# Designing an antibody Fv against a DUF2508 family protein

The target is a DUF2508 family protein from Eubacteriales, possibly a single domain of it: MRVFSFPFGKKKVPSPLELRQAQLLEDLTETRRQLAAARCLFQQASDQDLVAASVYEINALQARYSYLLHQAKLHEVRRSAWAAS

The starting Fv, numbered sequentially along each chain: VH: DVQLQESGPSLVKPSQTLSLTCSVTGDSITSDEWSWIRKFPGNRLEYMGYVTPGGNTIYNPSLKSRISITRDTSKNQYYLDLNSVTTEDTATYYCANTENGYWGQGTLVTVSA VL: DIVLTQSPATLSVTPGNSVSLSCRASQSIMDDLHWYQQKSHESPRLLIKAADELESGIPSRFSGSGSGTDFTLSINSVETEDFGMYFCQQDFTLYYTFGGGTKLEIK

Co-folded model of the target and the binder:
């Protein structure tokens, strides 16, 4: 049971845009960790069905990484436009 | 100290199979991935494929069913077979462990009638 | 699948000057980009691993930077022994690829 909390006593509560950016960066980091783990399993696998499964997992994680990276780039454009206004 | 040495013929006729051996000393071929890479005239490198510690192979799609990489763990050797060669397969062939930066000295294979 | 585009194709430099070599990936490859040097009649030599990790025994005048799609190899104060070919290589996907190379030559 873990509760997310903001660091009170600092400047101010993060905006919705800042919270979204933080979540995107965390998701990118986690996906990268999962890719490293999946590659390690692929390297050690000898069973042909397990090798095939690990290839699909790696491909899925790469697609997820690309999606998250694209979302992060779009989010940065929105933040920049908002700040300029 | 890890060393890789390529061996095999330097001249192969078109349509034949190019077969090379990589002898590895100083490390076990079951502990890492081991690769074949070639350098064409004009200094272009091509990653041909590799064998994993688990014994599975990944091949460059451009080589499709022409390539086979196998290993003999008792001899600590791994092999390249490239079928149906043409003059476009003329290159210097390297065995390598790219993760750790280990390379053989390379062997020039010329495909000519 | 992943195309690595190196530029320039040829770079002429006077020893003592600094240079930067570019490698651009056709999609994000995180930091799974490695740099090799190949001199005439020699095997490739690993310089930089994971975009910015200098390999043991490589002079500190070599450095790497970048992530995602844009990567740079920098040589601070080029020495005569540095002339030759430079290649980038990715292992982000299971189908490893090399860039087309940059030839570093004496001006």
């Amino acid at each position: 049971m873990r509760v997310f909390s903001f660091p009170f006593g600092k400047k101010k509560v993060p905006s919705p845009l800042e919270l979204r950016q933080a979540q995107l960066l965390e998701d990118l980091t986690e996906t990268r960790r999962q890719l490293a783990a999946a590659r390690c399993l692929f390297q050690q696998a000898s069973d042909q069905d397990l090798v095939a499964a690990s290839v699909y997992e790696i491909n899925a994680l790469q697609a997820r990484y690309s999606y998250l990276l694209h979302q992060a780039k779009l989010h940065e454009v929105r933040r920049s436009a908002w700040a300029a206004s | 100290d890890v060393q890789l040495q390529e061996s095999g013929p330097s001249l192969v006729k078109p349509s034949q199979t190019l077969s090379l051996t990589c002898s590895v000393t100083g490390d076990s071929i079951t502990s890492d991935e081991w690769s074949w890479i070639r350098k064409f005239p004009g200094n272009r490198l091509e990653y041909m494929g590799y064998v994993t510690p688990g014994g599975n192979t990944i091949y460059n799609p451009s080589l499709k069913s022409r390539i086979s990489i196998t290993r003999d763990t008792s001899k600590n050797q791994y092999y390249l077979d490239l079928n149906s060669v043409t003059t476009e397969d003329t290159a210097t062939y390297y065995c390598a462990n790219t993760e750790n930066g280990y390379w053989g000295q390379g062997t020039l294979v010329t495909v000519s009638a | 699948d992943i195309v690595l585009t190196q530029s320039p194709a040829t770079l002429s430099v006077t020893p003592g000057n600094s240079v930067s070599l570019s490698c651009r990936a056709s999609q994000s490859i995180m930091d799974d980009l490695h740099w090799y040097q190949q001199k005439s009649h020699e095997s490739p030599r690993l310089l930089i691993k994971a975009a910015d990790e200098l390999e043991s025994g490589i002079p500190s005048r070599f450095s790497g930077s970048g992530s995602g799609t844009d990567f740079t190899l920098s040589i601070n104060s080029v020495e005569t022994e540095d002339f030759g070919m430079y290649f980038c290589q990715q292992d982000f996907t299971l189908y490893y690829t090399f860039g087309g190379g940059t030839k570093l030559e004496i001006k």

All structures and binding outcomes here are predicted from modelled complexes, and none is measured.

## Light-chain CDR1 and CDR3, heavy-chain CDR2 and CDR3

Problem: Light-chain S28 grazes target Y65 and L69, and light-chain D32 forms a salt bridge with target R39. How would you characterise the impact of S28H+D32N on the bound state?

Solution: Its predicted stability is essentially unaltered, so the starting Fv remains the parent sequence. H28 rests against Y65 and L69, while the uncharged N32 has no lasting target contact. Added packing may offset the lost salt bridge.

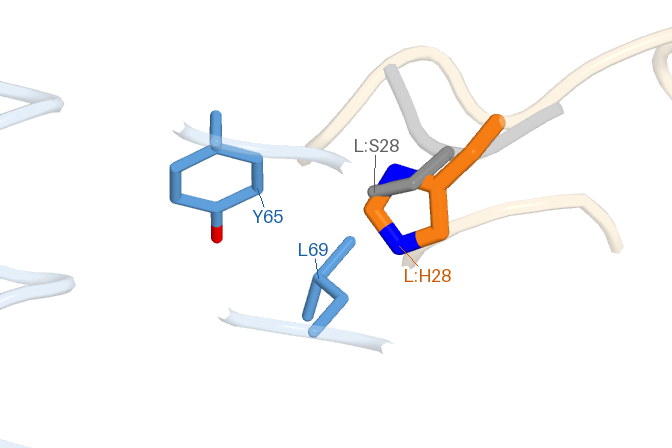
Light-chain S28H, with the old side chain in gray, the new one in orange, and target Y65 and L69 in blue. In every panel, a dashed line is a polar contact in that particular model; the text goes by what most predictions agree on, which may be fewer bonds.

Problem: Heavy-chain N56 hydrogen-bonds to the backbone of target A45 and lies against target V51. What happens to binding in the N56H variant?

Solution: It is predicted to go up, and this candidate becomes the parent sequence. H56 keeps both contacts. Hydrogen bonds also appear from heavy-chain T52 to the target Q43 backbone and from the light-chain D91 backbone to target R39. The histidine ring may seat the loop better while still serving as a hydrogen-bond partner.

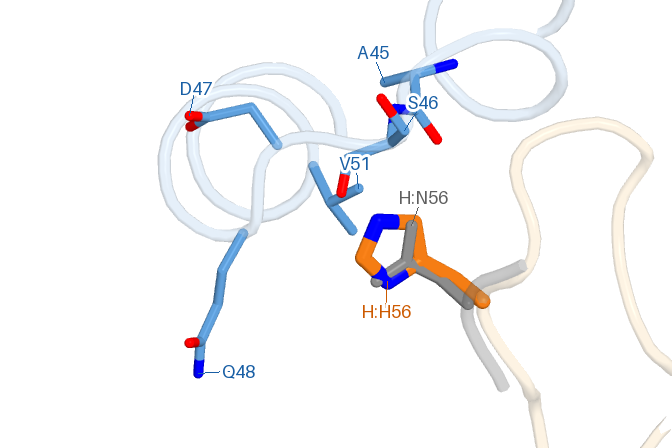
Heavy-chain N56H beside target A45, Q48 and V51.

Problem: Light-chain F92 leans on target Q62, and its backbone hydrogen-bonds to target R39 and Q62. Is F92W a good idea or a bad idea for binding?

Solution: Neither, really. Predicted binding holds steady, and the mutation is not kept. W92 preserves those contacts and reaches target L35, while light-chain M30 trades target R32 for L69. The larger ring seems to fit without a net gain.

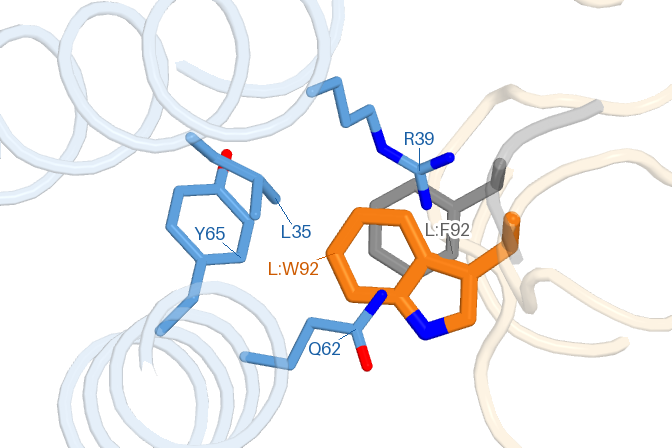
Light-chain F92W among target L35, R39, Q62 and Y65.

Problem: Heavy-chain H56 touches target V51 and hydrogen-bonds to the target A45 backbone. How does H56Q affect the bound state?

Solution: The modelled complex is destabilised, so H56 stays. Q56 still touches V51 but loses the bond to A45, and the bonds from heavy-chain T52 and light-chain D91 go too. Glutamine's longer, more flexible side chain probably places its polar group less well than histidine or asparagine does.

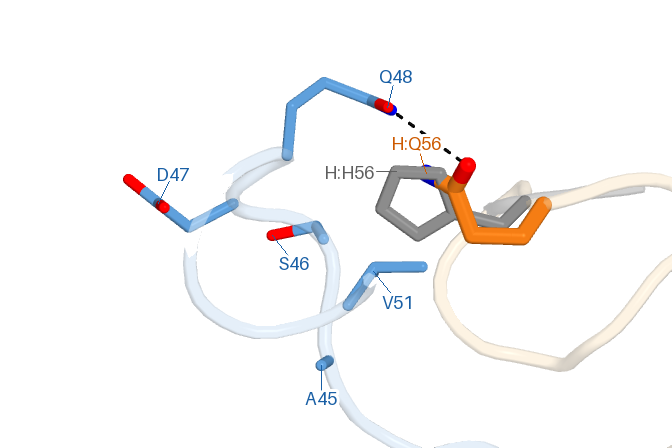
Heavy-chain H56Q near target A45 and V51.

Problem: Heavy-chain H56 contacts target A45 and V51, whereas heavy-chain E99 has no stable contact with the target. What happens to binding with H56N+E99K?

Solution: It likely stays put, by prediction, and the parent sequence is unchanged. N56 holds A45 and V51 and adds a hydrogen bond to target Q48, but the T52 and D91 bonds disappear. K99 engages nothing steadily. The Q48 bond or the charge reversal might make up for losing histidine, though the contacts do not settle this.

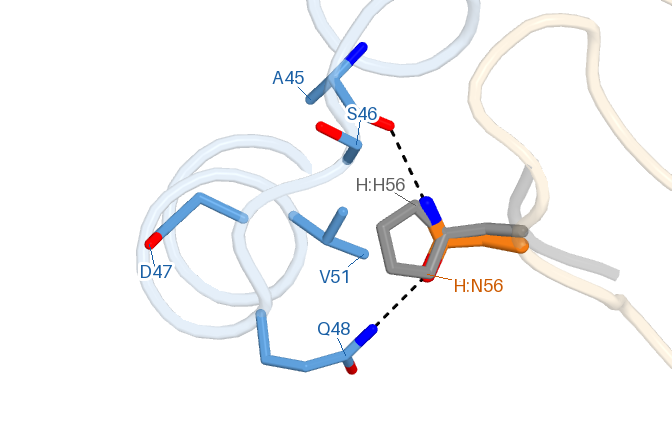
Heavy-chain H56N beside target A45, Q48 and V51.

Problem: Light-chain S28 only brushes target Y65 and L69. Good idea or bad idea: S28N?

Solution: Neither, as computed affinity hardly moves, and S28 stays. N28 settles against L69, but a polar amide probably gains little from a leucine.

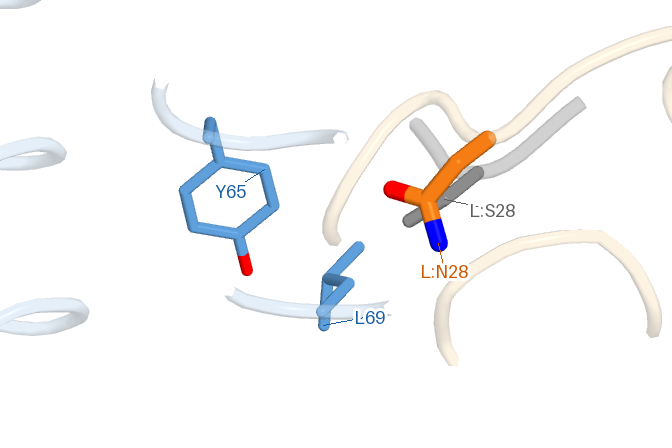
Light-chain S28N next to target Y65 and L69.

Problem: Light-chain D32 pairs with target R39, and light-chain L94 nestles against target F42 and V55. What does D32E+L94A do to the bound state?

Solution: It is predicted to be strongly destabilised, and the candidate is dropped. The model finds no reliable placement for the Fv, so new contacts cannot be read. Alanine would remove much of a hydrophobic contact, and the longer glutamate could misalign the salt bridge. Either or both may be responsible.

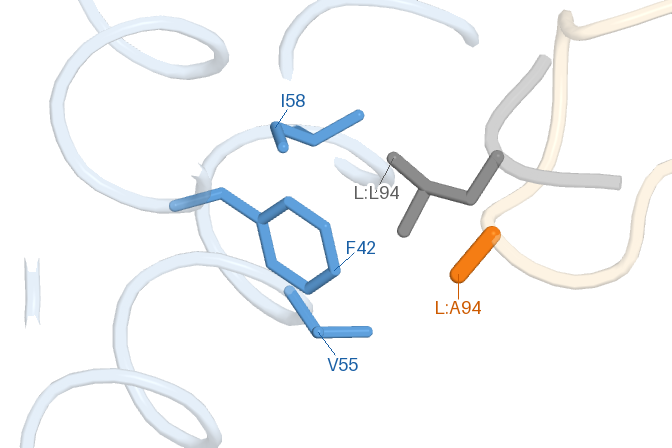
Light-chain L94A with target F42, V55 and I58.

Problem: Heavy-chain Y50 just reaches target F42, and heavy-chain G54 forms a backbone-to-backbone hydrogen bond with target Q43. What happens to binding in the Y50Q+G54R variant?

Solution: Predicted binding falls sharply, and neither mutation is kept. No dependable binding geometry emerges. Glycine allows close backbone approaches and tight turns that arginine may prevent, although losing the Y50 ring could also matter.

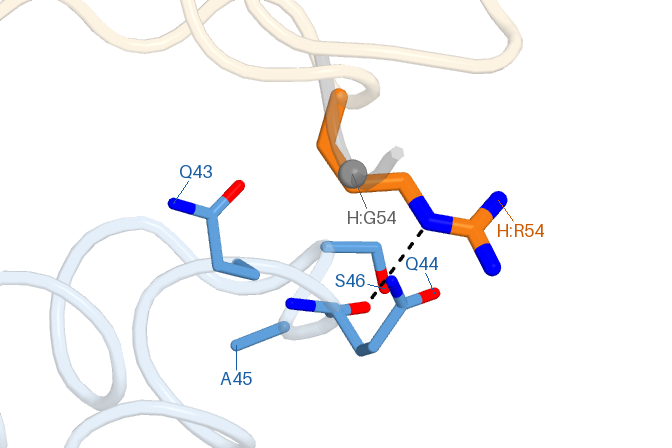
Heavy-chain G54R beside target Q43, Q44, A45 and S46.

## Light-chain CDR1 and CDR3, heavy-chain CDR1

Problem: Light-chain S28 skims target Y65 and L69, and light-chain M30 lies against target R32 and Y65. Is S28P+M30W a good idea for binding?

Solution: Good idea: predicted affinity rises, making this the new parent sequence. P28 packs against Y65 and L69. W30 covers target L28, R32 and Y65, and its backbone hydrogen-bonds to Y65. Nearby, light-chain D32 gains a salt bridge with R32, and light-chain F92 meets target L35 and Y65. A broad indole plausibly suits this helical surface and proline may stiffen the loop, but their contributions cannot be separated.

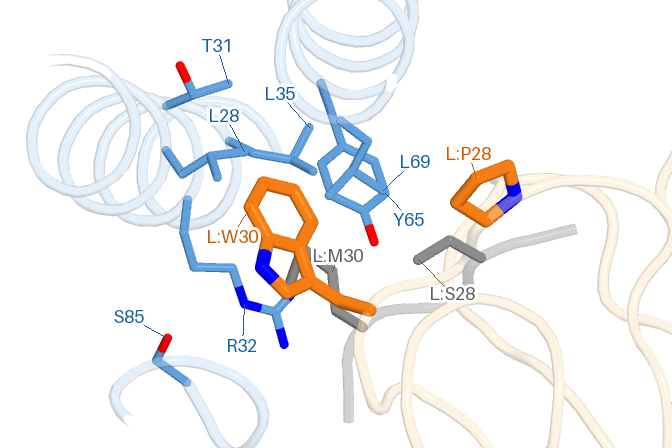
Light-chain S28P+M30W against target L28, R32, Y65 and L69.

Problem: Heavy-chain E33 touches and hydrogen-bonds to target Q43. Light-chain F92 contacts target L35, Q62 and Y65, with a backbone hydrogen bond to Q62. How would you characterise the impact of E33A+F92W?

Solution: The modelled bound state is stabilised, and both mutations enter the parent sequence. A33 scarcely reaches Q43. W92 retains the phenylalanine's contacts and restores the backbone bond to target R39, which also regains its salt bridge with light-chain D32 but loses its bond to light-chain D91. Since F92W alone was neutral earlier, the gain may come from tryptophan fitting better alongside light-chain W30, from removing a glutamate that is costly to bury, or from both.

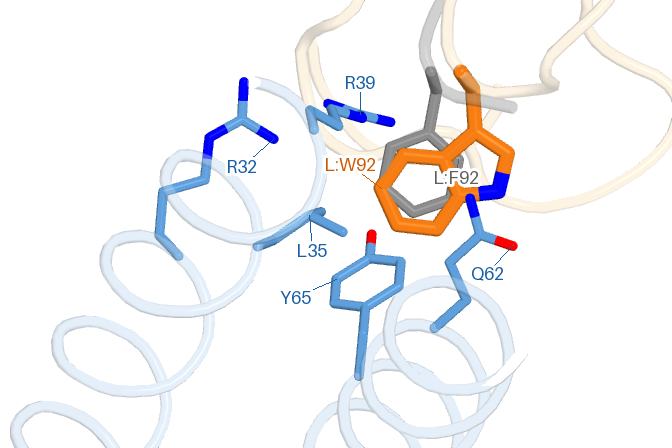
Light-chain F92W among target L35, R39, Q62 and Y65.

Problem: Neither heavy-chain I29 nor heavy-chain S31 makes lasting contact with the target. What happens to binding with I29V+S31N?

Solution: It is expected to stay put, and the parent sequence stands. V29 and N31 are also out of contact, which probably explains why these mild mutations matter so little.

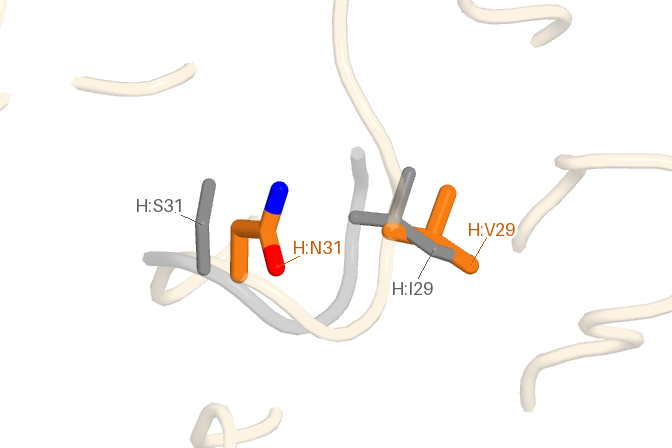
Heavy-chain I29V+S31N, with no target residue close enough to be drawn.

## Heavy-chain CDR2, light-chain CDR3 and CDR1

Problem: Heavy-chain Y50 lightly touches target F42 and Q43, while heavy-chain G54 bonds to Q43 backbone to backbone. Good idea or bad idea: Y50I+G54E?

Solution: Bad idea; predicted binding drops steeply, and the candidate is set aside. The Fv again lacks a trustworthy placement. With both a positive and a negative residue at heavy-chain position 54 faring badly, size or backbone shape seems a likelier cause than charge. However, Y50 was replaced both times.

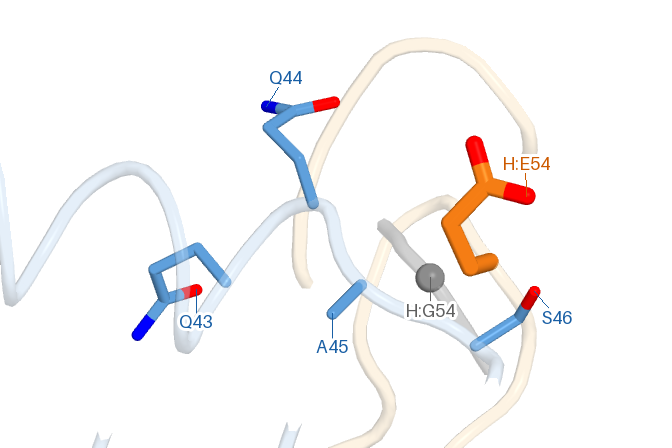
Heavy-chain G54E laid onto the parent sequence's pose, near target Q43, Q44, A45 and S46.

Problem: Heavy-chain H56 now hydrogen-bonds to the backbones of target F42 and A45 and rests on F42 and V51. Light-chain W92 lies against target L35, Q62 and Y65, with backbone bonds to R39 and Q62. How does H56N+W92F affect the bound state?

Solution: It is destabilised in the prediction, so H56 and W92 stay. N56 keeps A45 and V51 and bonds to target Q48, but lets go of F42. F92 loses L35, which light-chain W30 picks up. Both smaller side chains cover less hydrophobic surface, a plausible cause that cannot be assigned to just one.

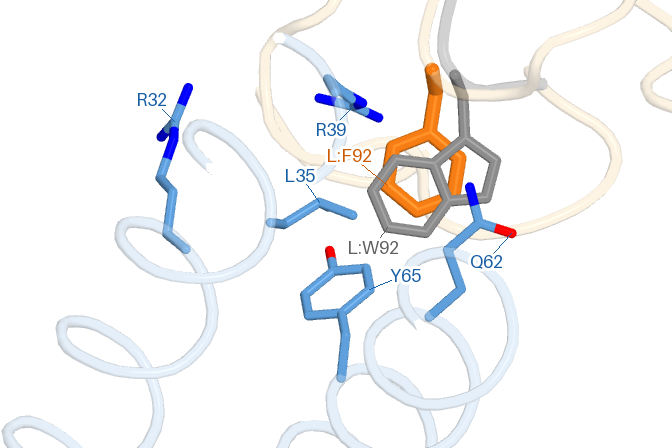
Light-chain W92F among target L35, R39, Q62 and Y65.

Problem: Heavy-chain P53 sits against target Q43 and Q44, and heavy-chain G54 bonds to the Q43 backbone. What happens to binding in the P53R+G54W variant?

Solution: It is predicted to go far down, and the parent sequence is retained. The model cannot place this candidate with confidence. Replacing a compact proline-glycine pair with bulky residues probably distorts the turn or crowds the target.

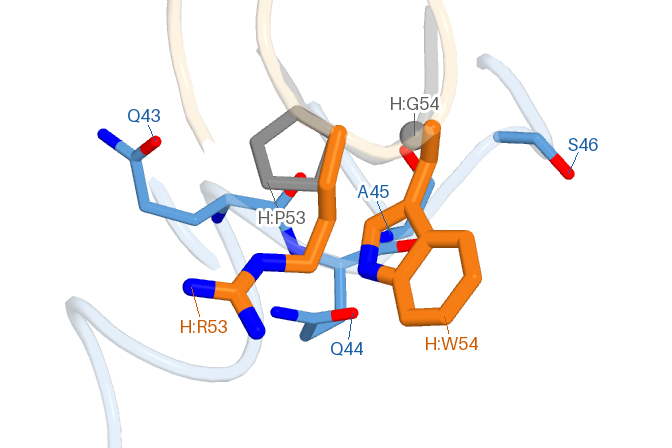
Heavy-chain P53R+G54W laid onto the parent sequence's pose, near target Q43, Q44, A45 and S46.

Problem: Light-chain W30 spans target L28, R32 and Y65, with a backbone bond to Y65, and light-chain D91 only grazes target R39. Is W30V+D91E a good idea for binding?

Solution: Bad idea; computed affinity falls a long way, and neither mutation is carried forward. V30 keeps only its packing against Y65, and light-chain P28 loses target Y65 and L69. E91 gains a backbone hydrogen bond to R39. Valine seems too small to hold this loop on the target, though a cost from E91 cannot be excluded.

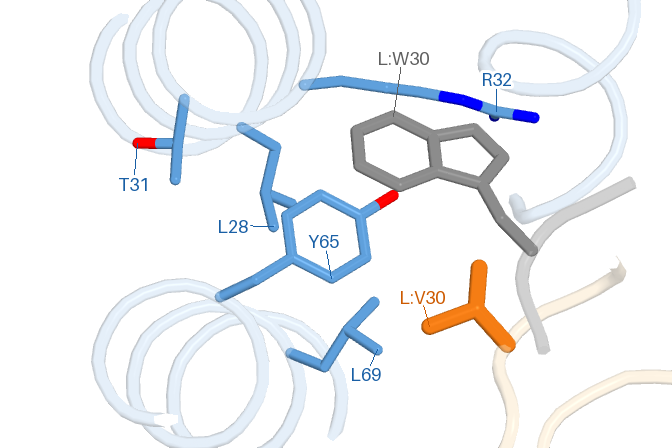
Light-chain W30V near target L28, R32, Y65 and L69.

## The whole interface

The best design carries heavy-chain E33A+N56H and light-chain S28P+M30W+F92W. It is predicted to bind far better than the starting Fv, with a confidently modelled interface.

Its sequence is: VH: DVQLQESGPSLVKPSQTLSLTCSVTGDSITSDAWSWIRKFPGNRLEYMGYVTPGGHTIYNPSLKSRISITRDTSKNQYYLDLNSVTTEDTATYYCANTENGYWGQGTLVTVSA VL: DIVLTQSPATLSVTPGNSVSLSCRASQPIWDDLHWYQQKSHESPRLLIKAADELESGIPSRFSGSGSGTDFTLSINSVETEDFGMYFCQQDWTLYYTFGGGTKLEIK

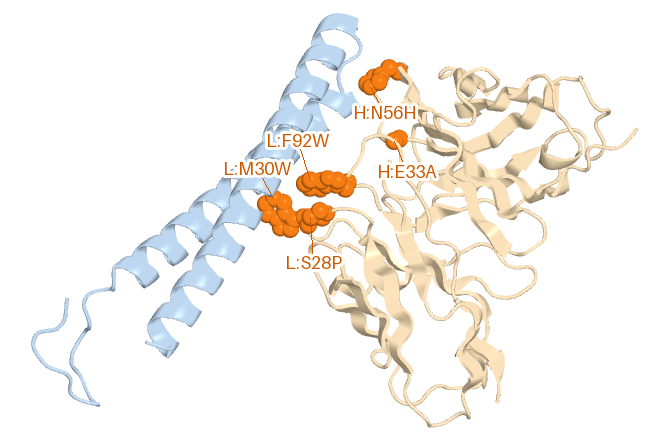
The final complex, with the target in pale blue, the binder in pale orange, and side chains that differ from the start as orange spheres.

On the target's helical surface of L28, R32, L35, Q62, Y65 and L69, the predictions favor broad aromatic side chains at light-chain positions 30 and 92, with proline at 28. These gains appeared only in paired mutations. Acidic light-chain D31 and D32 complement target R32, and D32 also reaches R39, although its salt bridge was lost in one candidate without a net predicted cost. Hydrophobic light-chain L94 and heavy-chain I58 cover target F42, with L94 extending to V55.

Along target F42 to A45, the predictions favor a compact heavy-chain CDR2 that hydrogen-bonds to the target backbone through T52, G54 and H56, with P53 packed alongside. Histidine at heavy-chain position 56 is the only gain traced to a single mutation, and glutamine there weakens predicted binding. Heavy-chain position 33 can be as small as alanine.

The predictions argue against replacing heavy-chain G54 with a larger residue or shrinking light-chain W30 or L94. Each was tried only alongside another mutation, but every such candidate showed a large predicted loss of binding.